# Designing a minibinder against an ABM domain-containing protein

The target is an ABM domain-containing protein from Sordariomycetidae.

Target sequence: MHVFFSLAFVFTRIIATMARSNCTDETYYSVSTLNVLPQNVAKVAEFFTRVSEETLKNEPAAQIYKWYKVAGKDQFVYIEQFASEADYRVHQNKSYVQGLYKEYLPYITEPFVFYPVDNTANRTVGGFERL

Starting binder sequence: MSEEEREKREELKREVLELVERKKREGVNLSRVKEFIRLFDEALEIRDRIAGDDPDLRVDLFDDIVDILGGVLLEARKEAREATGEEGGEEEEE

Backbone model:
Amino acid sequence: MHVFFSLAFVFTRIIATMARSNCTDETYYSVSTLNVLPQNVAKVAEFFTRVSEETLKNEPAAQIYKWYKVAGKDQFVYIEQFASEADYRVHQNKSYVQGLYKEYLPYITEPFVFYPVDNTANRTVGGFERL
Amino acid sequence: MSEEEREKREELKREVLELVERKKREGVNLSRVKEFIRLFDEALEIRDRIAGDDPDLRVDLFDDIVDILGGVLLEARKEAREATGEEGGEEEEE
């Protein structure tokens, strides 16, 4: 007789009890970069400050909405997390989001670069957020 | 992607490319910011007609416009730079 499979079942349950607030199999992650002309860095930062404020005010399903200027480059990094892909697509449809493209597209040096985050049901994502 | 969504995305792409070609035949300098914004507004009118109030289509077609017109802008800037032999930002003019 081989080893009882109850140990494998217990390990699965122990792993499943590690809770992370606001994360589910439906949680949607987005990572992107934007390169801009040097003279537009301050202007782009002002606009994403507004986008962040509008997102915080209007979109409770936006769980993480952070952006950073890359040191030594005319580049921004965007790190976003939404309760679901549908919530992310609602964000993409906001006038304060689409207005950014219309007003800044003439000054970018390339389109947004999206990193294809594993948003599948068995996703390979990890980390923590201190609450 | 549904067959209907695919057809509407192809319709958008066709109409936006036709708009771009018309602007070029009219002699519009698409490397100029004011002219590019006008082109973008006209493309959004096409998106609004094709997508109506379907929120998923409105987002998908917007992304298609950004992709197409971003490429058009970058190509127009490259052509303007090569024609003059200069490397300079294009500024909006009145």

All structures and effects on binding described here are computed predictions, not measurements.

## The central aromatic contacts

What does the swap Phe62Met, on the binder's third helix, do to binding?

Result: It greatly weakens predicted binding, and the starting design remains the current lead. Binder Phe62 rests against target Gln98 and Tyr101, whereas the methionine candidate cannot be placed reliably on the target. Both side chains are hydrophobic, so the site probably depends on the broad, rigid face of the ring.

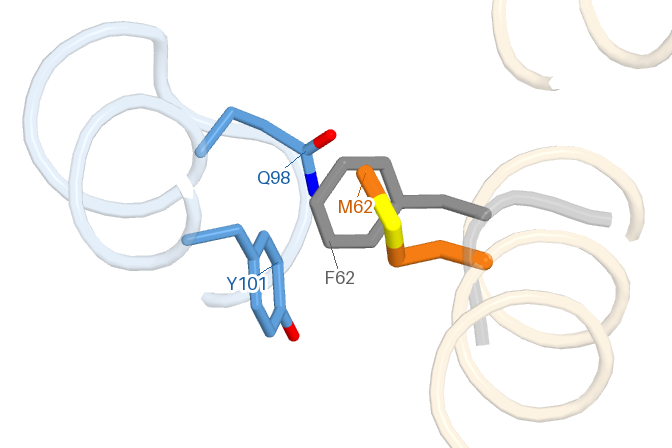
Phe62Met beside target Gln98 and Tyr101, with the old side chain in gray, the new one in orange and target residues in blue. Dashes in these pictures mark polar contacts in a single prediction; the discussion ignores those that don't recur across predictions.

Will Phe40Ser, on the second helix, let the binder engage the target more strongly?

Result: Yes, it is predicted to bind more strongly, and this candidate becomes the current lead. Binder Phe40 lies against target Leu105; with serine, the binder shifts and position 40 meets target Tyr101 instead. Giving up a hydrophobic contact is often costly, but here the smaller side chain may let the helix settle into a better position.

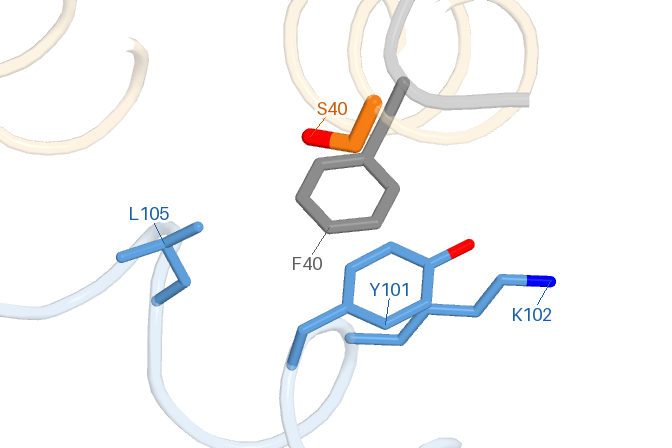
Phe40Ser with target Tyr101, Lys102 and Leu105.

## Along the third helix and away from the binding face

Statement: Pro55His, early in the binder's third helix, would impair recognition of the target. True?

Result: True, predicted recognition is severely impaired. Either residue only grazes target Asn93, but two contacts disappear elsewhere: binder Ile37 leaves target Pro106, and binder Arg47 loses its hydrogen bond to target Gln98. Proline restricts the backbone and often suits the start of a helix, so it may help keep the binding helices aligned.

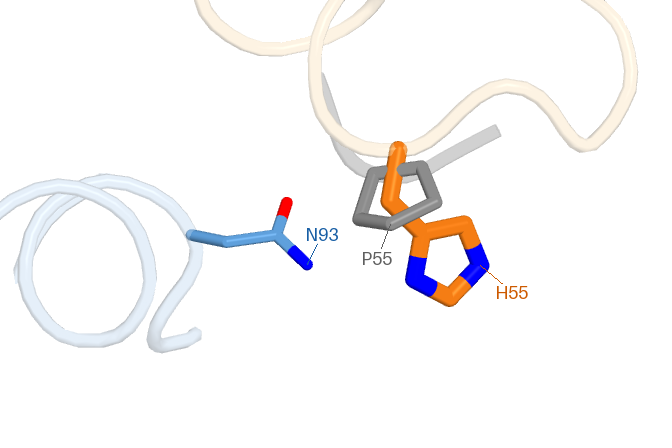
Pro55His near target Asn93.

What does Gly70Met, farther along the same binder helix, do to binding?

Result: It sharply weakens modelled binding. Binder Gly70 just brushes target Leu105 and Ile108, and with methionine no dependable bound arrangement emerges. Having no side chain, glycine probably lets the helix pass close to a surface that leaves little room.

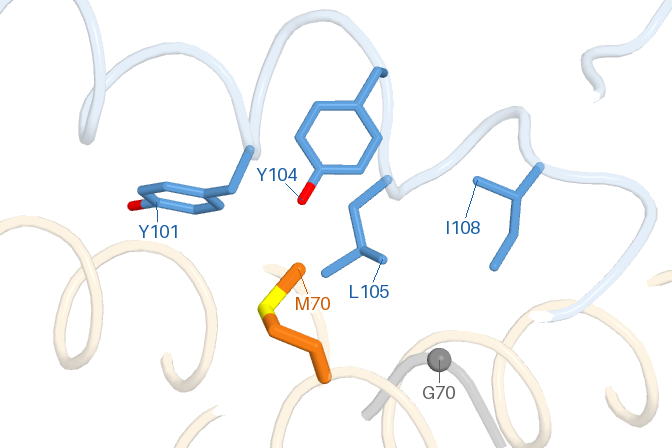
Gly70Met laid onto the earlier design's pose, with target Tyr101, Tyr104, Leu105 and Ile108.

Will Glu11Arg, on the first helix, let the binder engage the target more strongly?

Result: No, it is expected to bind about as strongly, and the swap is not kept. Neither residue makes a lasting contact with the target, which probably explains why even a reversal of charge matters so little.

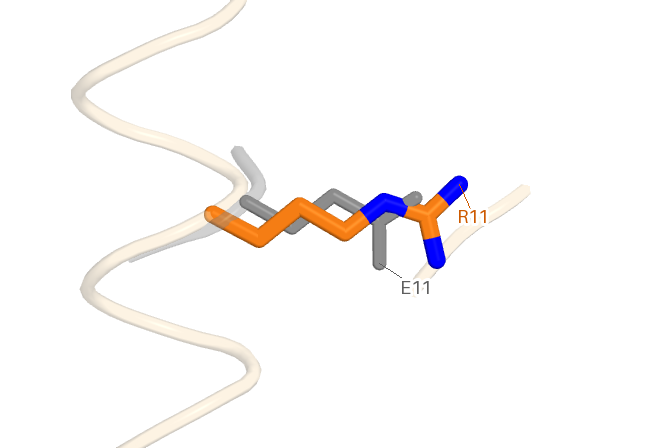
Glu11Arg, with no target residue close enough to be drawn.

Statement: Leu74Met, on the binder's third helix, would impair recognition of the target. True?

Result: True, recognition is predicted to suffer badly. Binder Leu74 nestles against the target loop formed by Ile108, Thr109, Glu110 and Pro111. Methionine retains only Ile108 and Thr109, and the binder changes position. Leucine's compact, forked shape seems to fit this loop better than a long, flexible chain.

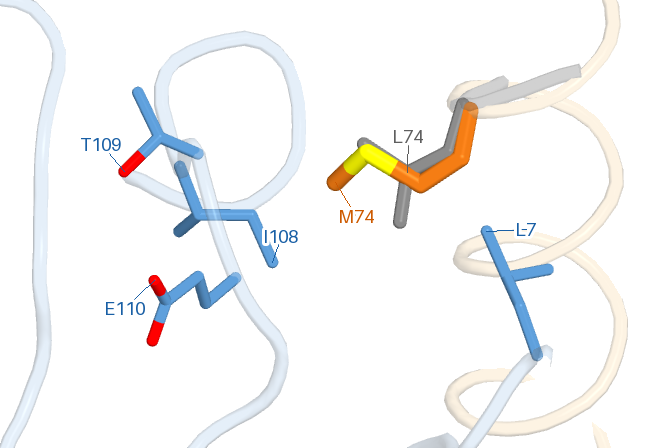
Leu74Met with target Leu7, Ile108, Thr109 and Glu110, the old binder laid onto the new pose.

What does Leu74Phe, at the same binder position, do to binding?

Result: It weakens computed binding by a wide margin, so leucine stays. Where leucine spans the target loop from Ile108 to Pro111, phenylalanine holds no consistent contact. Two hydrophobic replacements have now fared poorly, suggesting that the loop selects for shape as well as nonpolar character.

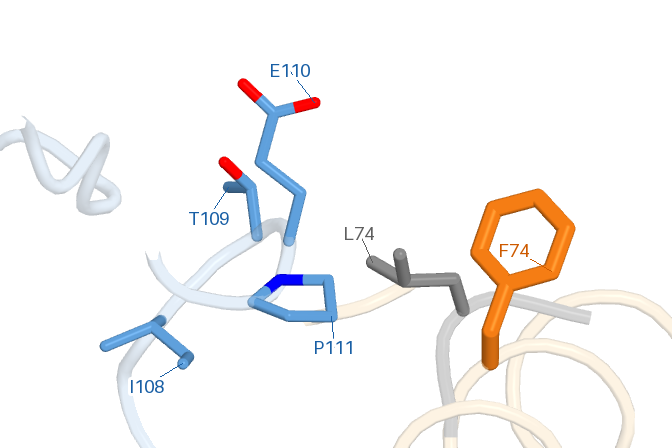
Leu74Phe with target Ile108, Thr109, Glu110 and Pro111.

## Around target Arg89 and Pro106

Will Asp56Asn, near the start of the third helix, let the binder engage the target more strongly?

Result: No, it is predicted to bind less strongly. Binder Asp56 forms both a backbone hydrogen bond and a salt bridge with target Arg89. Asparagine preserves the backbone bond but replaces the salt bridge with an ordinary hydrogen bond. Because the two residues are nearly the same size, the lost negative charge is the likely cause.

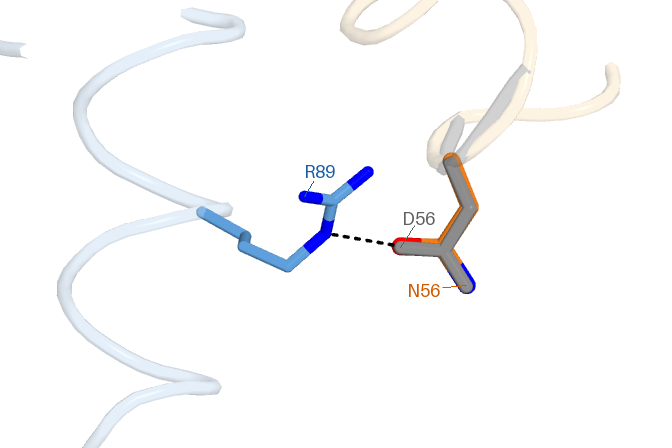
Asp56Asn with target Arg89, the old binder laid onto the new pose.

Statement: Leu73Phe, on the binder's third helix, would impair recognition of the target. True?

Result: True, modelled recognition is much poorer. Both side chains touch target Pro106, but the binder moves and its second helix loses contacts. Binder Val33 parts from target Tyr107, and binder Ile37 from target Lys102 and Pro106. The bulky, rigid ring may act as a wedge, keeping its own contact while displacing others.

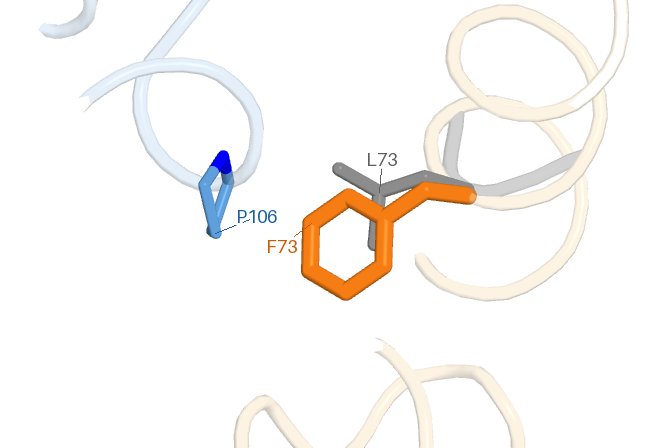
Leu73Phe with target Pro106, the old binder laid onto the new pose.

What does Leu73Asn, at that same binder position, do to binding?

Result: It strengthens predicted binding, and the current lead becomes Phe40Ser/Leu73Asn. Asparagine sits against target Pro106 as leucine does, while binder Val66 gains a contact with target Leu100. Considered alongside phenylalanine, this suggests that fitting without crowding matters more here than being hydrophobic.

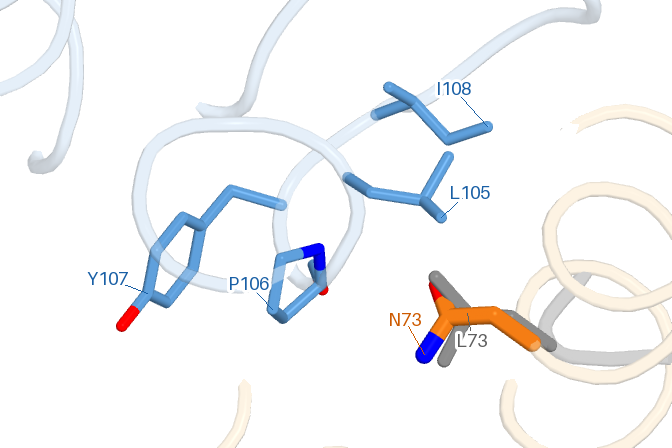
Leu73Asn with target Leu105, Pro106, Tyr107 and Ile108.

## In and beside the middle of the interface

Will Gly71Arg, on the third helix, let the binder engage the target more strongly?

Result: No, it is expected to bind far less strongly. Neither residue touches the target consistently. Elsewhere, binder Phe62 and Val66 lose target Leu100, Phe62 picks up target Tyr101, and binder Asp41 gains a salt bridge to target Lys102. The effect appears indirect, and the contacts do not reveal how arginine causes it.

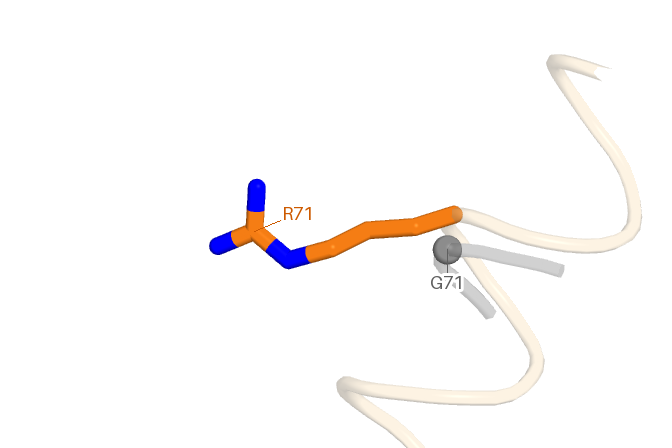
Gly71Arg, with no target residue near enough to be shown.

Statement: Ser40Phe, restoring the original residue on the binder's second helix, would impair recognition of the target. True?

Result: True, predicted recognition falls steeply, so serine stays. The binder shifts, and position 40 trades target Tyr101 for Lys102 and Leu105. Binder Asp41 exchanges its hydrogen bond to target Tyr101 for a salt bridge to Lys102. Target Tyr101 also loses binder Leu44 and meets binder Phe62 and Val66, while Phe62 leaves target Leu100. The reversal supports the idea that a small residue at position 40 lets the second helix gather around the target's tyrosine.

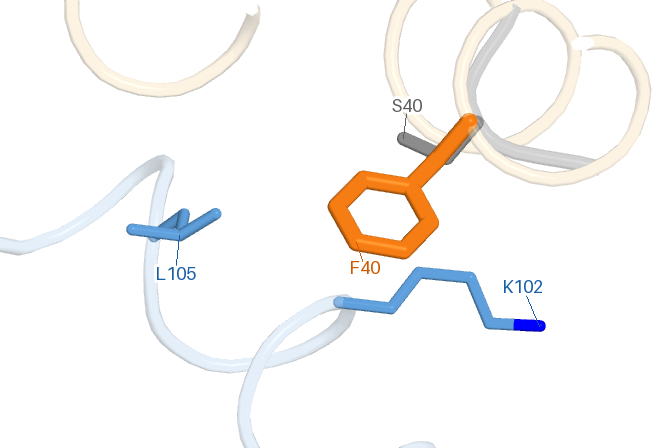
Ser40Phe with target Lys102 and Leu105, the old binder laid onto the new pose.

What does Gly70Ala, on the binder's third helix, do to binding?

Result: It greatly weakens computed binding. Glycine skims target Leu105 and Ile108, whereas alanine presses against target Glu110 and Pro111. The rearrangement seen with Gly71Arg recurs, including the loss of target Leu100 by binder Phe62 and Val66. Together with Gly70Met, this suggests that even a methyl group is too much here.

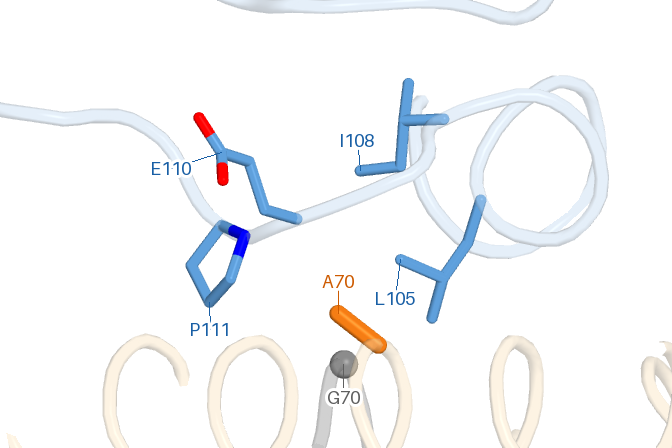
Gly70Ala with target Leu105, Ile108, Glu110 and Pro111.

## The end of the target helix

Will Asn73Met, on the third helix, let the binder engage the target more strongly?

Result: Yes, modelled binding is stronger, and the current lead becomes Phe40Ser/Asn73Met, with methionine replacing the asparagine introduced earlier. Position 73 still touches target Pro106, and binder Phe62 adds target Tyr101 while keeping Leu100. A slender, flexible chain may fit where leucine or phenylalanine crowds the site, while offering more nonpolar surface than asparagine. All four residues touch Pro106, so that contact alone cannot explain their order.

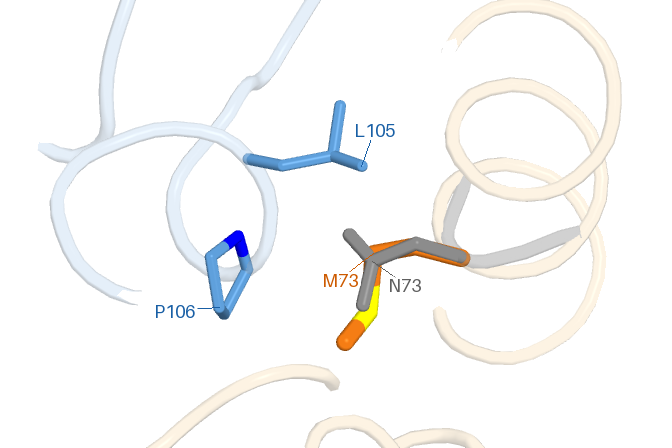
Asn73Met with target Leu105 and Pro106, the old binder laid onto the new pose.

Statement: Arg77Leu, on the binder's third helix, would impair recognition of the target. True?

Result: True, recognition is predicted to be far worse. Binder Arg77 leans on target Leu37 and hydrogen bonds to the backbone of target Pro106 and Ile108. With leucine, the binder's placement becomes uncertain. Backbone carbonyls near a helix end are often free to accept hydrogen bonds, and leucine's inability to donate them from its side chain probably accounts for much of the loss.

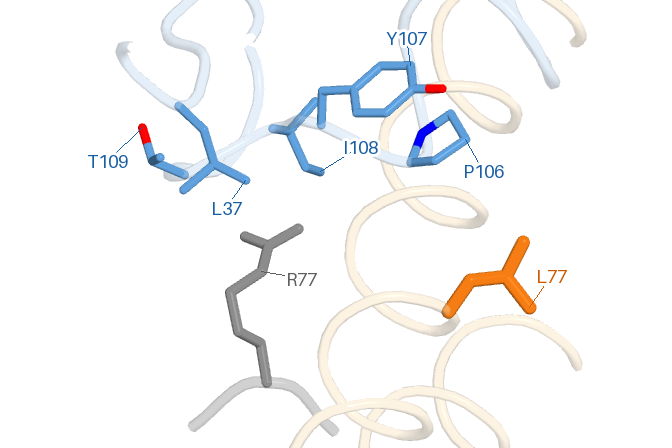
Arg77Leu laid onto the earlier design's pose, with target Leu37, Pro106, Tyr107, Ile108 and Thr109.

What does Phe36Glu, on the binder's second helix, do to binding?

Result: It drastically weakens predicted binding, and the current lead is unchanged. Binder Phe36 covers target Leu105 and Pro106, while the glutamate candidate yields no trustworthy complex. The likely reason is that glutamate removes the ring's packing and puts a charge against a nonpolar patch, where shedding water is costly.

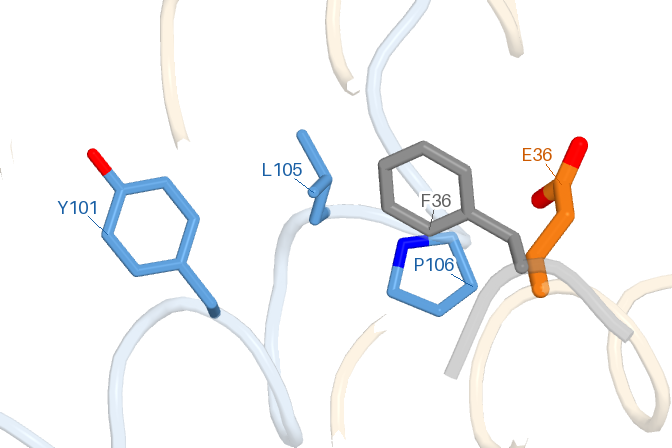
Phe36Glu with target Tyr101, Leu105 and Pro106.

## The whole interface

The best design overall differs from the start by Phe40Ser/Leu73Met. It is predicted to bind far better than the starting binder, and its interface is modelled with confidence.

Final binder sequence: MSEEEREKREELKREVLELVERKKREGVNLSRVKEFIRLSDEALEIRDRIAGDDPDLRVDLFDDIVDILGGVMLEARKEAREATGEEGGEEEEE

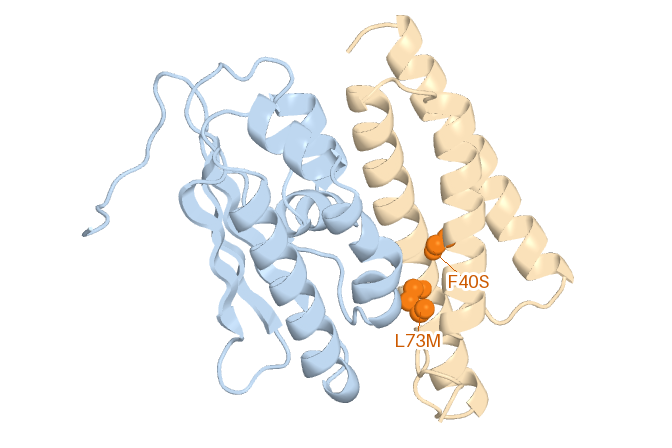
The final complex, with the target in pale blue, the binder in pale orange and the Phe40Ser/Leu73Met side chains as orange spheres.

The predictions favor a binder that lays two helices over the target stretch from Gln98 to Pro111. Aromatic rings suit binder position 36, against target Leu105 and Pro106, and position 62, against target Gln98, Leu100 and Tyr101. A small residue, serine, is favored at binder position 40, where it joins binder Asp41 and Leu44 around target Tyr101. Leucine fits the target loop best at binder position 74, while position 73 does best with methionine, followed by asparagine.

Polar anchors are favored at both ends of this patch. Binder Asp56 and Asp60 offer negative charge to target Arg89, although only Asp56 is tested by a swap, and binder Arg77 donates hydrogen bonds to the target backbone at Pro106 and Ile108.

The predictions argue against phenylalanine at binder positions 40, 73 and 74, methionine at 62 and 74, a negative charge at 36, and neutral replacements for Asp56 or Arg77. They also favor keeping binder Pro55 and Gly70 and avoiding arginine at 71, even though these positions make little or no contact with the target.